# Designing an antibody Fv against a DUF2087 protein

The target is a DUF2087 domain-containing protein from Oscillospiraceae.

Target sequence: MTAPELSAQEKERILRGAVSSLSPLRLKVLPSKTAKKLVVLEAVAELFYPGETYTQAEVNARLEEIYPDPVTLRRDLVDFHFLCRTSDGARYWRPEPMQK

Starting antibody Fv, numbered sequentially along each chain: VH: DVQLQESGPSLVKPSQTLSLTCSVTGDSIIDGLFSWIRKFPGNRLEYMGYVNIFGRIYYNPSLKSRISITRDTSKNQYYLDLNSVTTEDTATYYCANDLLDYWGQGTLVTVSA VL: DIVLTQSPATLSVTPGNSVSLSCRASQSILDDLHWYQQKSHESPRLLIKYASELESGIPSRFRGRGRGTRFRLSINSVETEDFGMYFCQQSAELPYTFGGGTKLEIK

This is the structural model for those sequences.
């Protein structure tokens, strides 16, 4: 039997388990397991607009409103490829849709 | 514990396609994103690319027209295909998780006529 | 691509002595530099993540330092199980890249 990709229902259950609020977005926990972490990070990335660039301070300021440790959250967003940055951390942006 | 295991042929002829499988077992701690890395003779390591559970892929531009990374969710397996190989593709091939903290044992693939 | 240059290529040491390995990045990568050990016939083993954070299960004699372009791995009081290859790896941008390695061998 094929192990399914995460359905919209499964993504929603994971997200609801990780947040204290959806609107405004507030995380109570950042999951340690990668699949659950990816679902949360996908939702967090929506706080950033495609086509815009941000400084590290601007990224941290947005993340502080949703989680007490914005540095860890920022690292995860970059490490799991929901945000891109220059190697020196001067600018951050959302990547274009990933190639197939 | 999670375990990663590479499998596939140890010898491939030039111009053929190298095809490898990464099998993931254990109570899954790491099940979202998987990478392929290779180590050439002489200890040079090369990051080849990744695939995640959403179907997002990345390929190293050095390999872009030759590489394909896919997954079979039913088998918890991840695949590497490298087309049109030459002897310069001889290397030990590894699969690893997203943060490269869990690696498979590696499998040596020799490309020789 | 970001080039990581490790030095020295080989380090000969008597067990009990301390050593330091260097990794230099071609451009700033903040603290997105990780250290691996690879012994003969084994896969790489993560030692240090984000320049200075010791991975779980790694002995405290391993210590990482650095930020920007210059990074060091120190091993206090080298033990016989520490001999092998050491690689640095950057995660600041794709493709991830690795240093050429430092071989730690018995003197």
């Amino acid at each position: 039997m094929t192990a399914p990709e995460l359905s919209a229902q499964e993504k929603e259950r994971i997200l609801r388990g990780a947040v204290s609020s959806l609107s405004p977005l507030r995380l109570k926990v950042l999951p340690s397991k990668t699949a659950k972490k990816l679902v949360v990070l996908e939702a967090v990335a929506e706080l950033f607009y495609p086509g815009e660039t941000y400084t590290q301070a601007e990224v941290n300021a947005r993340l502080e409103e949703i989680y007490p440790d914005p540095v860890t959250l920022r690292r995860d967003l970059v490490d799991f490829h929901f945000l891109c940055r220059t190697s020196d951390g001067a600018r951050y942006w959302r990547p274009e849709p990933m190639q197939k | 514990d999670v375990q990663l295991q590479e499998s596939g042929p140890s010898l491939v002829k030039p111009s053929q396609t190298l095809s490898l499988t990464c099998s993931v077992t254990g109570d899954s701690i790491i099940d979202g994103l998987f990478s392929w890395i290779r180590k050439f003779p002489g200890n040079r390591l090369e990051y080849m690319g990744y695939v995640n559970i959403f179907g997002r892929i990345y390929y190293n531009p050095s390999l872009k027209s030759r590489i394909s990374i896919t997954r079979d969710t039913s088998k918890n397996q991840y695949y590497l295909d490298l087309n049109s190989v030459t002897t310069e593709d001889t290397a030990t091939y590894y699969c690893a998780n997203d943060l490269l903290d869990y690696w498979g044992q590696g499998t040596l693939v020799t490309v020789s006529a | 691509d970001i080039v990581l240059t490790q030095s020295p290529a080989t380090l000969s040491v008597t067990p009990g002595n301390s050593v330091s390995l260097s990794c230099r990045a071609s451009q700033s990568i903040l603290d997105d530099l990780h250290w691996y050990q690879q012994k003969s016939h084994e896969s790489p083993r993560l030692l240090i993540k984000y320049a200075s954070e010791l991975e779980s299960g790694i002995p405290s004699r391993f210590r990482g330092r650095g930020r920007g372009t210059r990074f060091r791995l120190s091993i206090n009081s080298v033990e016989t199980e520490d001999f092998g290859m050491y690689f640095c790896q950057q995660s600041a941008e794709l493709p991830y890249t690795f240093g050429g390695g430092t071989k730690l061998e018995i003197k």

Every structure and binding outcome here comes from computation, not from experiment.

1. Is the target predicted to be bound less tightly after heavy I53V? Yes, less tightly. In the starting design, heavy I53 in CDR-H2 lies against a hydrophobic patch formed by target L6, A35 and L38. Valine is one carbon smaller and may fill that patch less well, but the variant cannot be placed on the target with confidence, so this explanation is tentative. The starting design remains the template, the best design so far, on which the next trial is built.

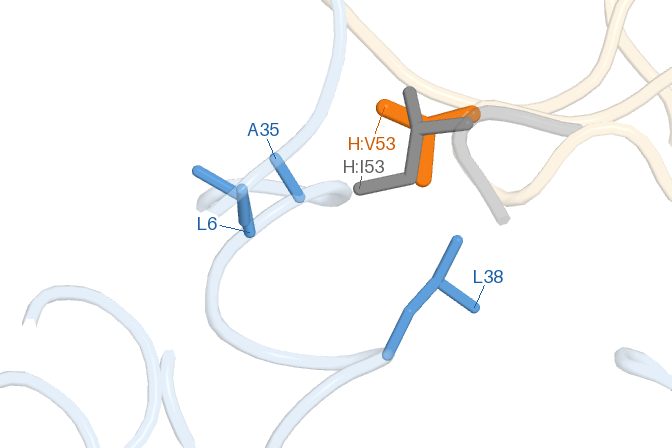
Heavy I53V is shown with the old side chain in gray, the new one in orange and target L6, A35 and L38 in blue. Each close-up shows one of several predicted models, with close polar atoms joined by dashes; the description keeps to bonds found in a majority of the models.

2. How does light S28A look for binding? Promising: predicted binding improves. This CDR-L1 residue hydrogen-bonds through its backbone to target S87 and to the backbone of target D88, and it also rests against D88. Alanine keeps all of this, so the serine hydroxyl appears dispensable. Elsewhere, heavy I57 gains contact with target M98, but the unchanged local contacts do not explain the improvement. Light S28A joins the template.

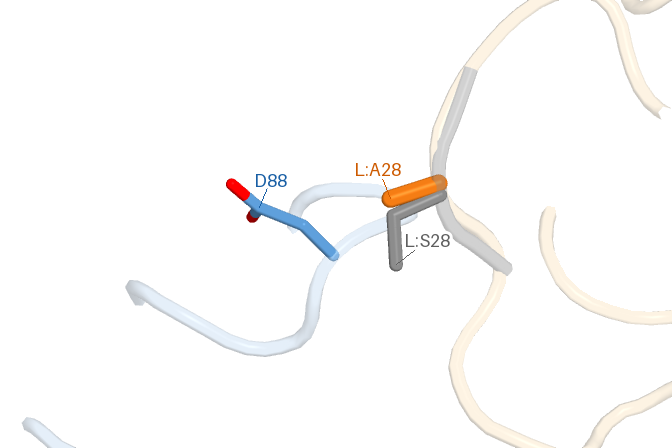
Light S28A is shown beside target D88.

3. Should heavy L99P/light E93K go into the affinity-maturation round? No; the pair is predicted to undermine binding. Heavy L99 in CDR-H3 sits against target D79 and F80, which proline only grazes. Light E93 in CDR-L3 brushes target S87, while lysine finds no lasting partner. Heavy L33 picks up target F80, and heavy I57 loses target M98. Losing the leucine's packing is a plausible cause, although the two substitutions cannot be judged separately. Neither is kept.

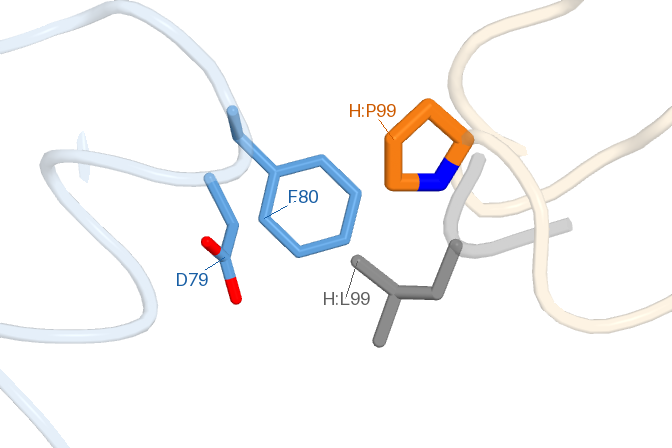
Heavy L99P is shown with target D79 and F80.

4. What consequence does heavy I57T have for binding to the target? Predicted binding becomes weaker. In the template, this CDR-H2 isoleucine leans on target M98, near the end of the target chain. The smaller, more polar threonine hardly reaches it, which suggests that a useful hydrophobic contact has been lost. The template keeps its isoleucine.

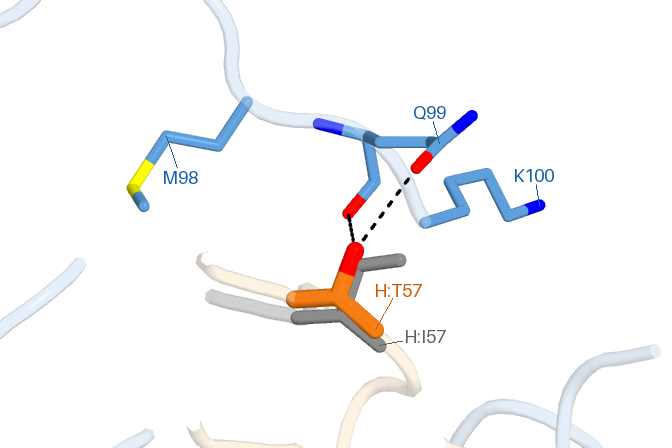
Heavy I57T is shown with target M98, Q99 and K100.

5. Is the target expected to be bound less tightly after light Y50N? No, more tightly. The CDR-L2 tyrosine lies against target R75 and hydrogen-bonds to target D79. Asparagine stays against R75 and hydrogen-bonds to it instead, a role that suits its amide oxygen. Target R75 also gains a salt bridge with light D32 and loses the one with light E53. Meanwhile, light A28 gives up its backbone bond to target D88, and heavy I57 leaves target M98. A better polar arrangement around the arginine may outweigh these losses. Light Y50N is carried forward.

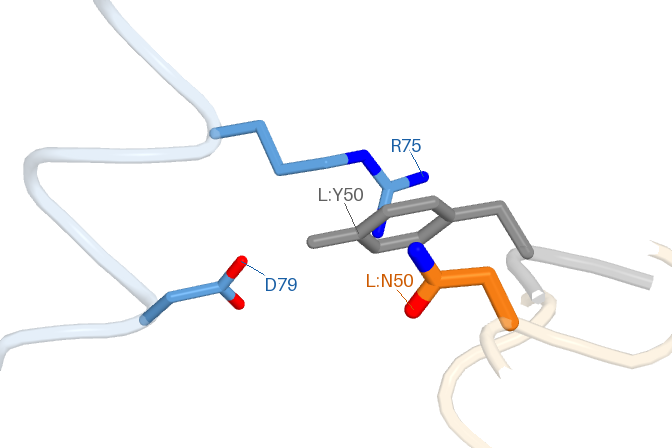
Light Y50N is shown with target R75 and D79.

6. How does heavy Y59F look for binding? Poor; modelled binding deteriorates. The substitution removes a hydroxyl from CDR-H2, at a position where neither tyrosine nor phenylalanine holds a stable contact with the target. Heavy I57 gains contact with target K100, which does not account for the decline. The hydroxyl might help support the antibody's own loop, and the tyrosine stays.

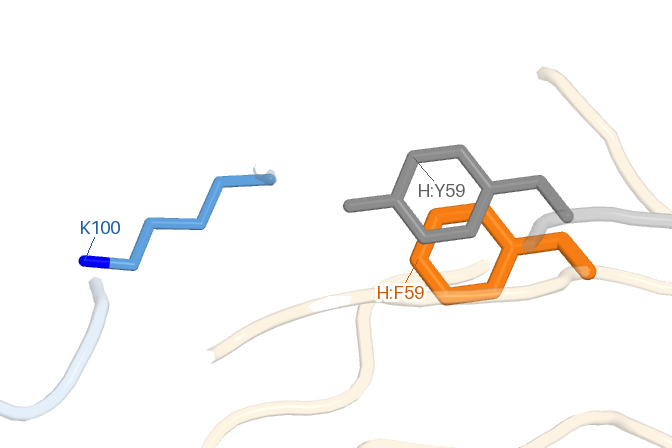
Heavy Y59F is shown with target K100.

7. Should light D31F go into the affinity-maturation round? No; it is predicted to undermine binding severely. Light D31 in CDR-L1 forms a salt bridge with target R75. Phenylalanine can lie against the arginine but offers no negative charge, and added packing between light Q27 and target S87 does not make up the difference. Charge pairing seems to matter more here than nonpolar surface, so the template retains the aspartate.

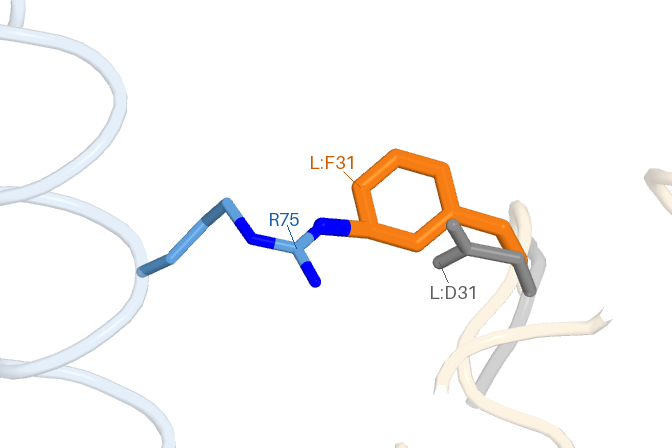
Light D31F is shown beside target R75.

8. What consequence does heavy G32A have for binding? Computed binding becomes much weaker. This CDR-H1 glycine only skims target T34, A35 and L38, all on a helix. Alanine presses against L38, while light A28 regains its backbone bond and packing with target D88. These gains do not explain the loss. Glycine may allow a close approach or a backbone shape that even a methyl group disturbs, and it remains in the template.

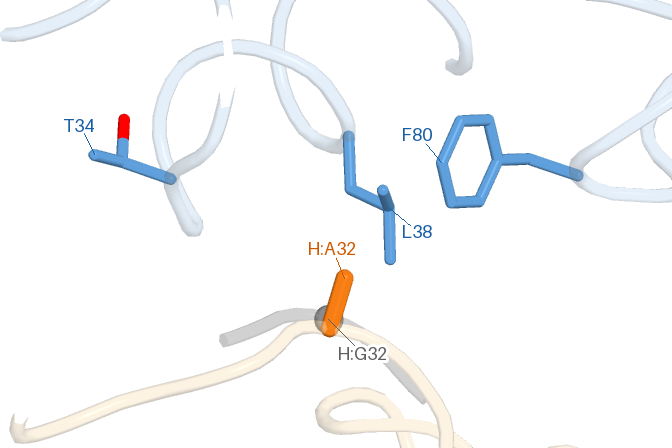
Heavy G32A is shown with target T34, L38 and F80.

9. Is the target predicted to be bound less tightly after light A92V? Yes, far less tightly. Both alanine and valine at this CDR-L3 position rest on target S87. Light L30 gains contact with target G89, and light D32 is no longer close to the like charge of target D79, so nothing in the contacts looks harmful. One possibility is that the branched valine is too bulky beside this target loop and shifts the fit. The substitution is dropped.

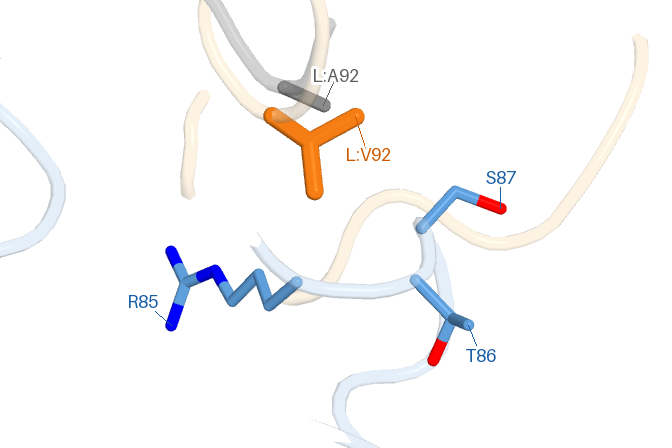
Light A92V is shown with target R85, T86 and S87.

10. How does heavy I53Y look for binding? Very poor; predicted binding deteriorates sharply. In the current template, the isoleucine nestles against target A35 and L38. Tyrosine keeps L38 and reaches target L6 and V39, but it loses A35 and brings a polar hydroxyl to a hydrophobic patch. Since the smaller valine also fares worse, the patch seems to favor the particular size and shape of isoleucine, which stays.

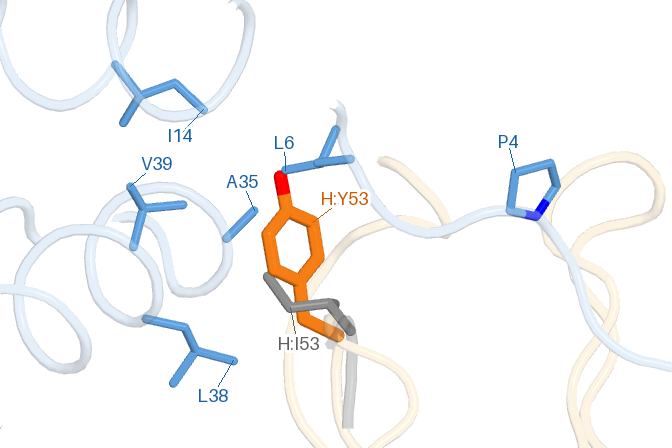
Heavy I53Y is shown among target P4, L6, I14, A35, L38 and V39.

11. Should heavy N52D/light D32T go into the affinity-maturation round? Yes; the pair is predicted to boost binding. Heavy N52 in CDR-H2 has no regular target partner, and aspartate just brushes target L38. Light D32 in CDR-L1 forms salt bridges with target R75 and R85 but also sits near the negative target D79. Threonine only grazes the two arginines, giving up the bridges and the repulsion together. Heavy R56 now hydrogen-bonds to the backbone of target F80 and settles against target H81 and F82. Relief of the repulsion and these new contacts could both contribute, and neither substitution can be credited alone. Both enter the template.

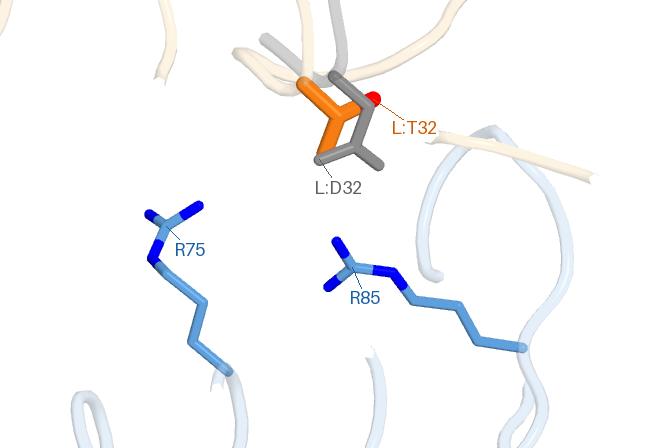
Light D32T is shown with target R75 and R85.

12. What consequence does heavy D31H/heavy Y50Q have for binding? Modelled binding becomes much weaker. Heavy D31 in CDR-H1 lies at the edge of target T34 and A35, and histidine adds only a faint touch on target L38. Heavy Y50 in CDR-H2 packs against target H81, which glutamine scarcely meets. Loss of the aromatic contact is the more visible change, though the new histidine may share the blame. The template is unchanged.

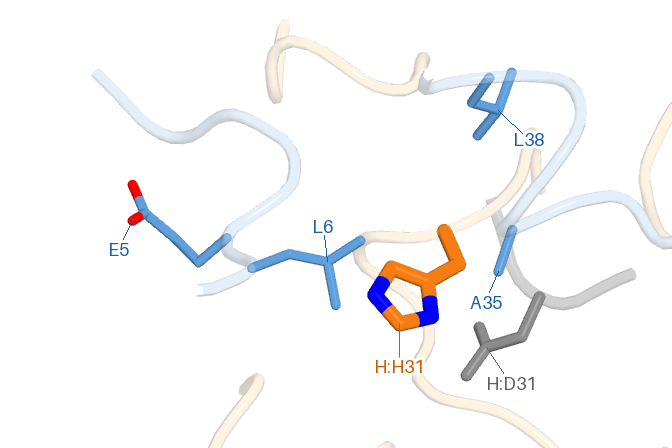
Heavy D31H is shown with target E5, L6, A35 and L38, with the old binder laid onto the new pose.

13. Is the target expected to be bound less tightly after heavy D98Q? Yes, much less tightly. In the template, this CDR-H3 aspartate touches target T34 and hydrogen-bonds to it. The longer, neutral glutamine lies against target F80 instead. Heavy I53 regains target L6 and light A28 regains its backbone bond to target D88, without offsetting the change. A short carboxylate seems well suited to accepting a hydrogen bond from the threonine, and the aspartate is retained.

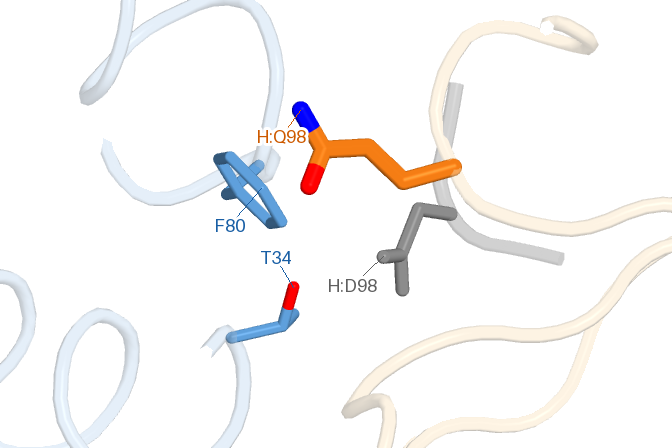
Heavy D98Q is shown with target T34 and F80.

14. How does heavy D31L/heavy Y50M look for binding? Very poor; computed binding falls steeply. Leucine loses the aspartate's faint contact with target T34 and A35. Methionine still lies against target H81, and heavy T73 in the framework gains contact with target A3. A flexible chain may be a poor stand-in for a flat ring against histidine, or the leucine may be costly at an exposed edge. This trial cannot tell which, and both substitutions are discarded.

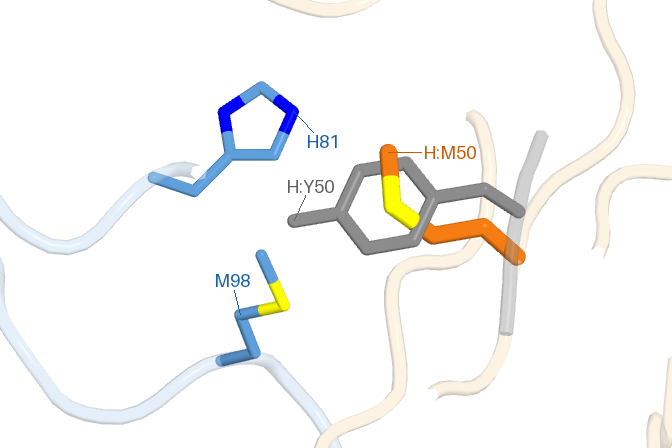
Heavy Y50M is shown with target H81 and M98.

15. Should heavy Y50T go into the affinity-maturation round? No; it is expected to undermine binding. Here the tyrosine is replaced on its own. The short threonine keeps no consistent contact with target H81, and a new contact between heavy L33 and target F80 does not compensate. This is more direct evidence that the tyrosine's reach to the histidine matters, and the template keeps it.

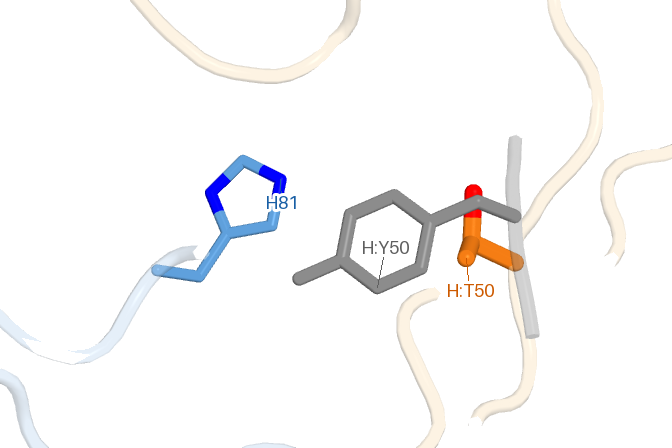
Heavy Y50T is shown beside target H81.

16. What consequence does heavy Y50E/light Y96L have for binding? Predicted binding becomes far weaker. Both tyrosines meet target H81, heavy Y50 by packing and light Y96, in CDR-L3, by a hydrogen bond. Glutamate makes its own hydrogen bond to the histidine, but leucine loses touch with the target, and heavy R56 no longer rests on H81. Heavy L33 gains target F80. The new bond apparently cannot replace the group of side chains around the histidine, although each substitution's share is unknown. Neither is adopted.

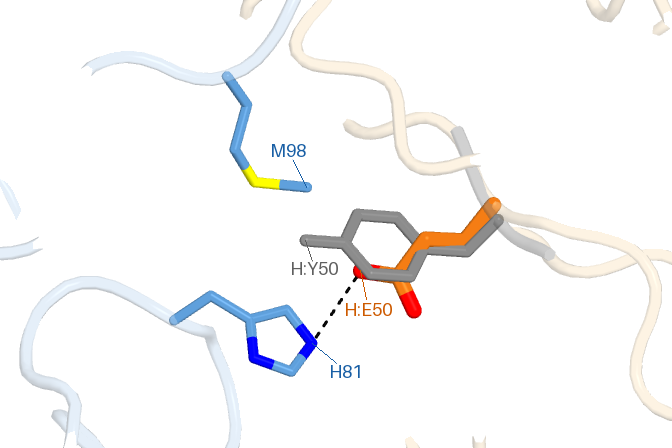
Heavy Y50E is shown with target H81 and M98.

17. Is the target predicted to be bound less tightly after heavy I30S/heavy L99A? Yes, far less tightly. Heavy I30 in CDR-H1 only grazes target T34, and serine is similarly marginal beside target K33, T34 and A35. Shortening heavy L99 to alanine removes its packing against target D79 and F80. As in trial 3, the missing leucine is a likely cause, but both trials include a second substitution, so this remains an inference. The pair is left out.

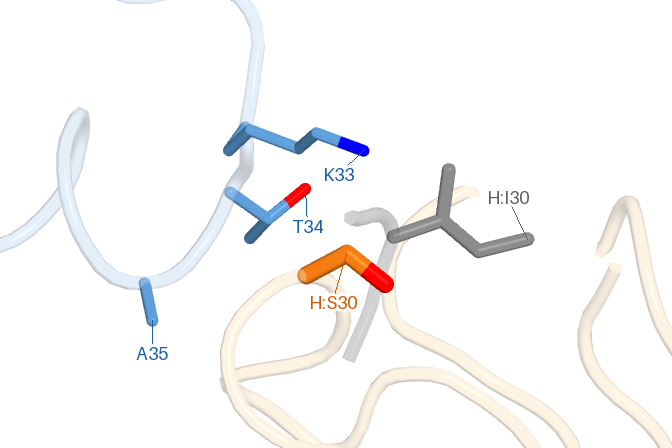
Heavy I30S is shown with target K33, T34 and A35.

The best design overall is the template from trial 11, which carries heavy N52D and light S28A/D32T/Y50N. Its predicted binding is far better than that of the starting design, and its interface is modelled with confidence.

Final design: VH: DVQLQESGPSLVKPSQTLSLTCSVTGDSIIDGLFSWIRKFPGNRLEYMGYVDIFGRIYYNPSLKSRISITRDTSKNQYYLDLNSVTTEDTATYYCANDLLDYWGQGTLVTVSA VL: DIVLTQSPATLSVTPGNSVSLSCRASQAILDTLHWYQQKSHESPRLLIKNASELESGIPSRFRGRGRGTRFRLSINSVETEDFGMYFCQQSAELPYTFGGGTKLEIK

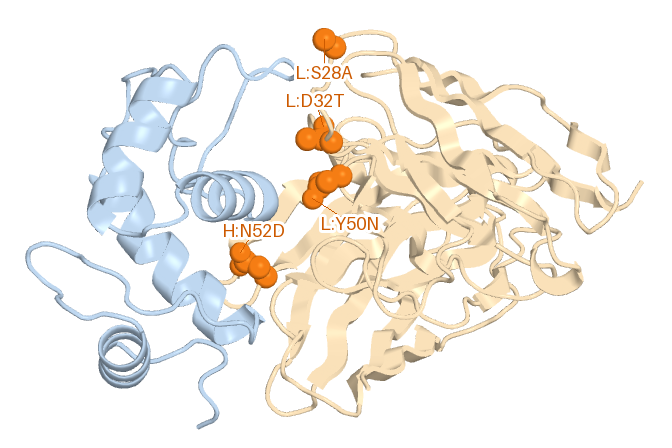
The whole final complex is shown with the target in pale blue, the binder in pale orange and the side chains that differ from the start as orange spheres.

What does this target want from a binder? On the heavy chain, the predictions favor closely fitted hydrophobic side chains against the target's helical surface: heavy I53 on target A35 and L38, alongside the untested heavy F54 on target K11, L38, V39, E42 and F82. They favor a short hydrogen-bond acceptor, heavy D98, for target T34, and probably the bulk of heavy L99 against target D79 and F80. Target H81 seems best surrounded, with the ring of heavy Y50 and a hydrogen bond from light Y96 joined by heavy R56 and light L94.

On the light chain, the predictions favor polar partners for target R75, namely the charge of light D31 and the amide of light N50. The neutral light T32 is preferred to an aspartate near target D79, at least in combination with heavy N52D. Small side chains, light A28 and A92, suit the loop around target S87.

The predictions argue against enlarging heavy G32 or light A92, resizing heavy I53, replacing the ring of heavy Y50, or removing the carboxylate of light D31 or heavy D98. Even the peripheral heavy I57 and Y59 fare better than the replacements tried. Added contacts alone are a poor guide here, since several variants gain them while their predicted binding falls sharply.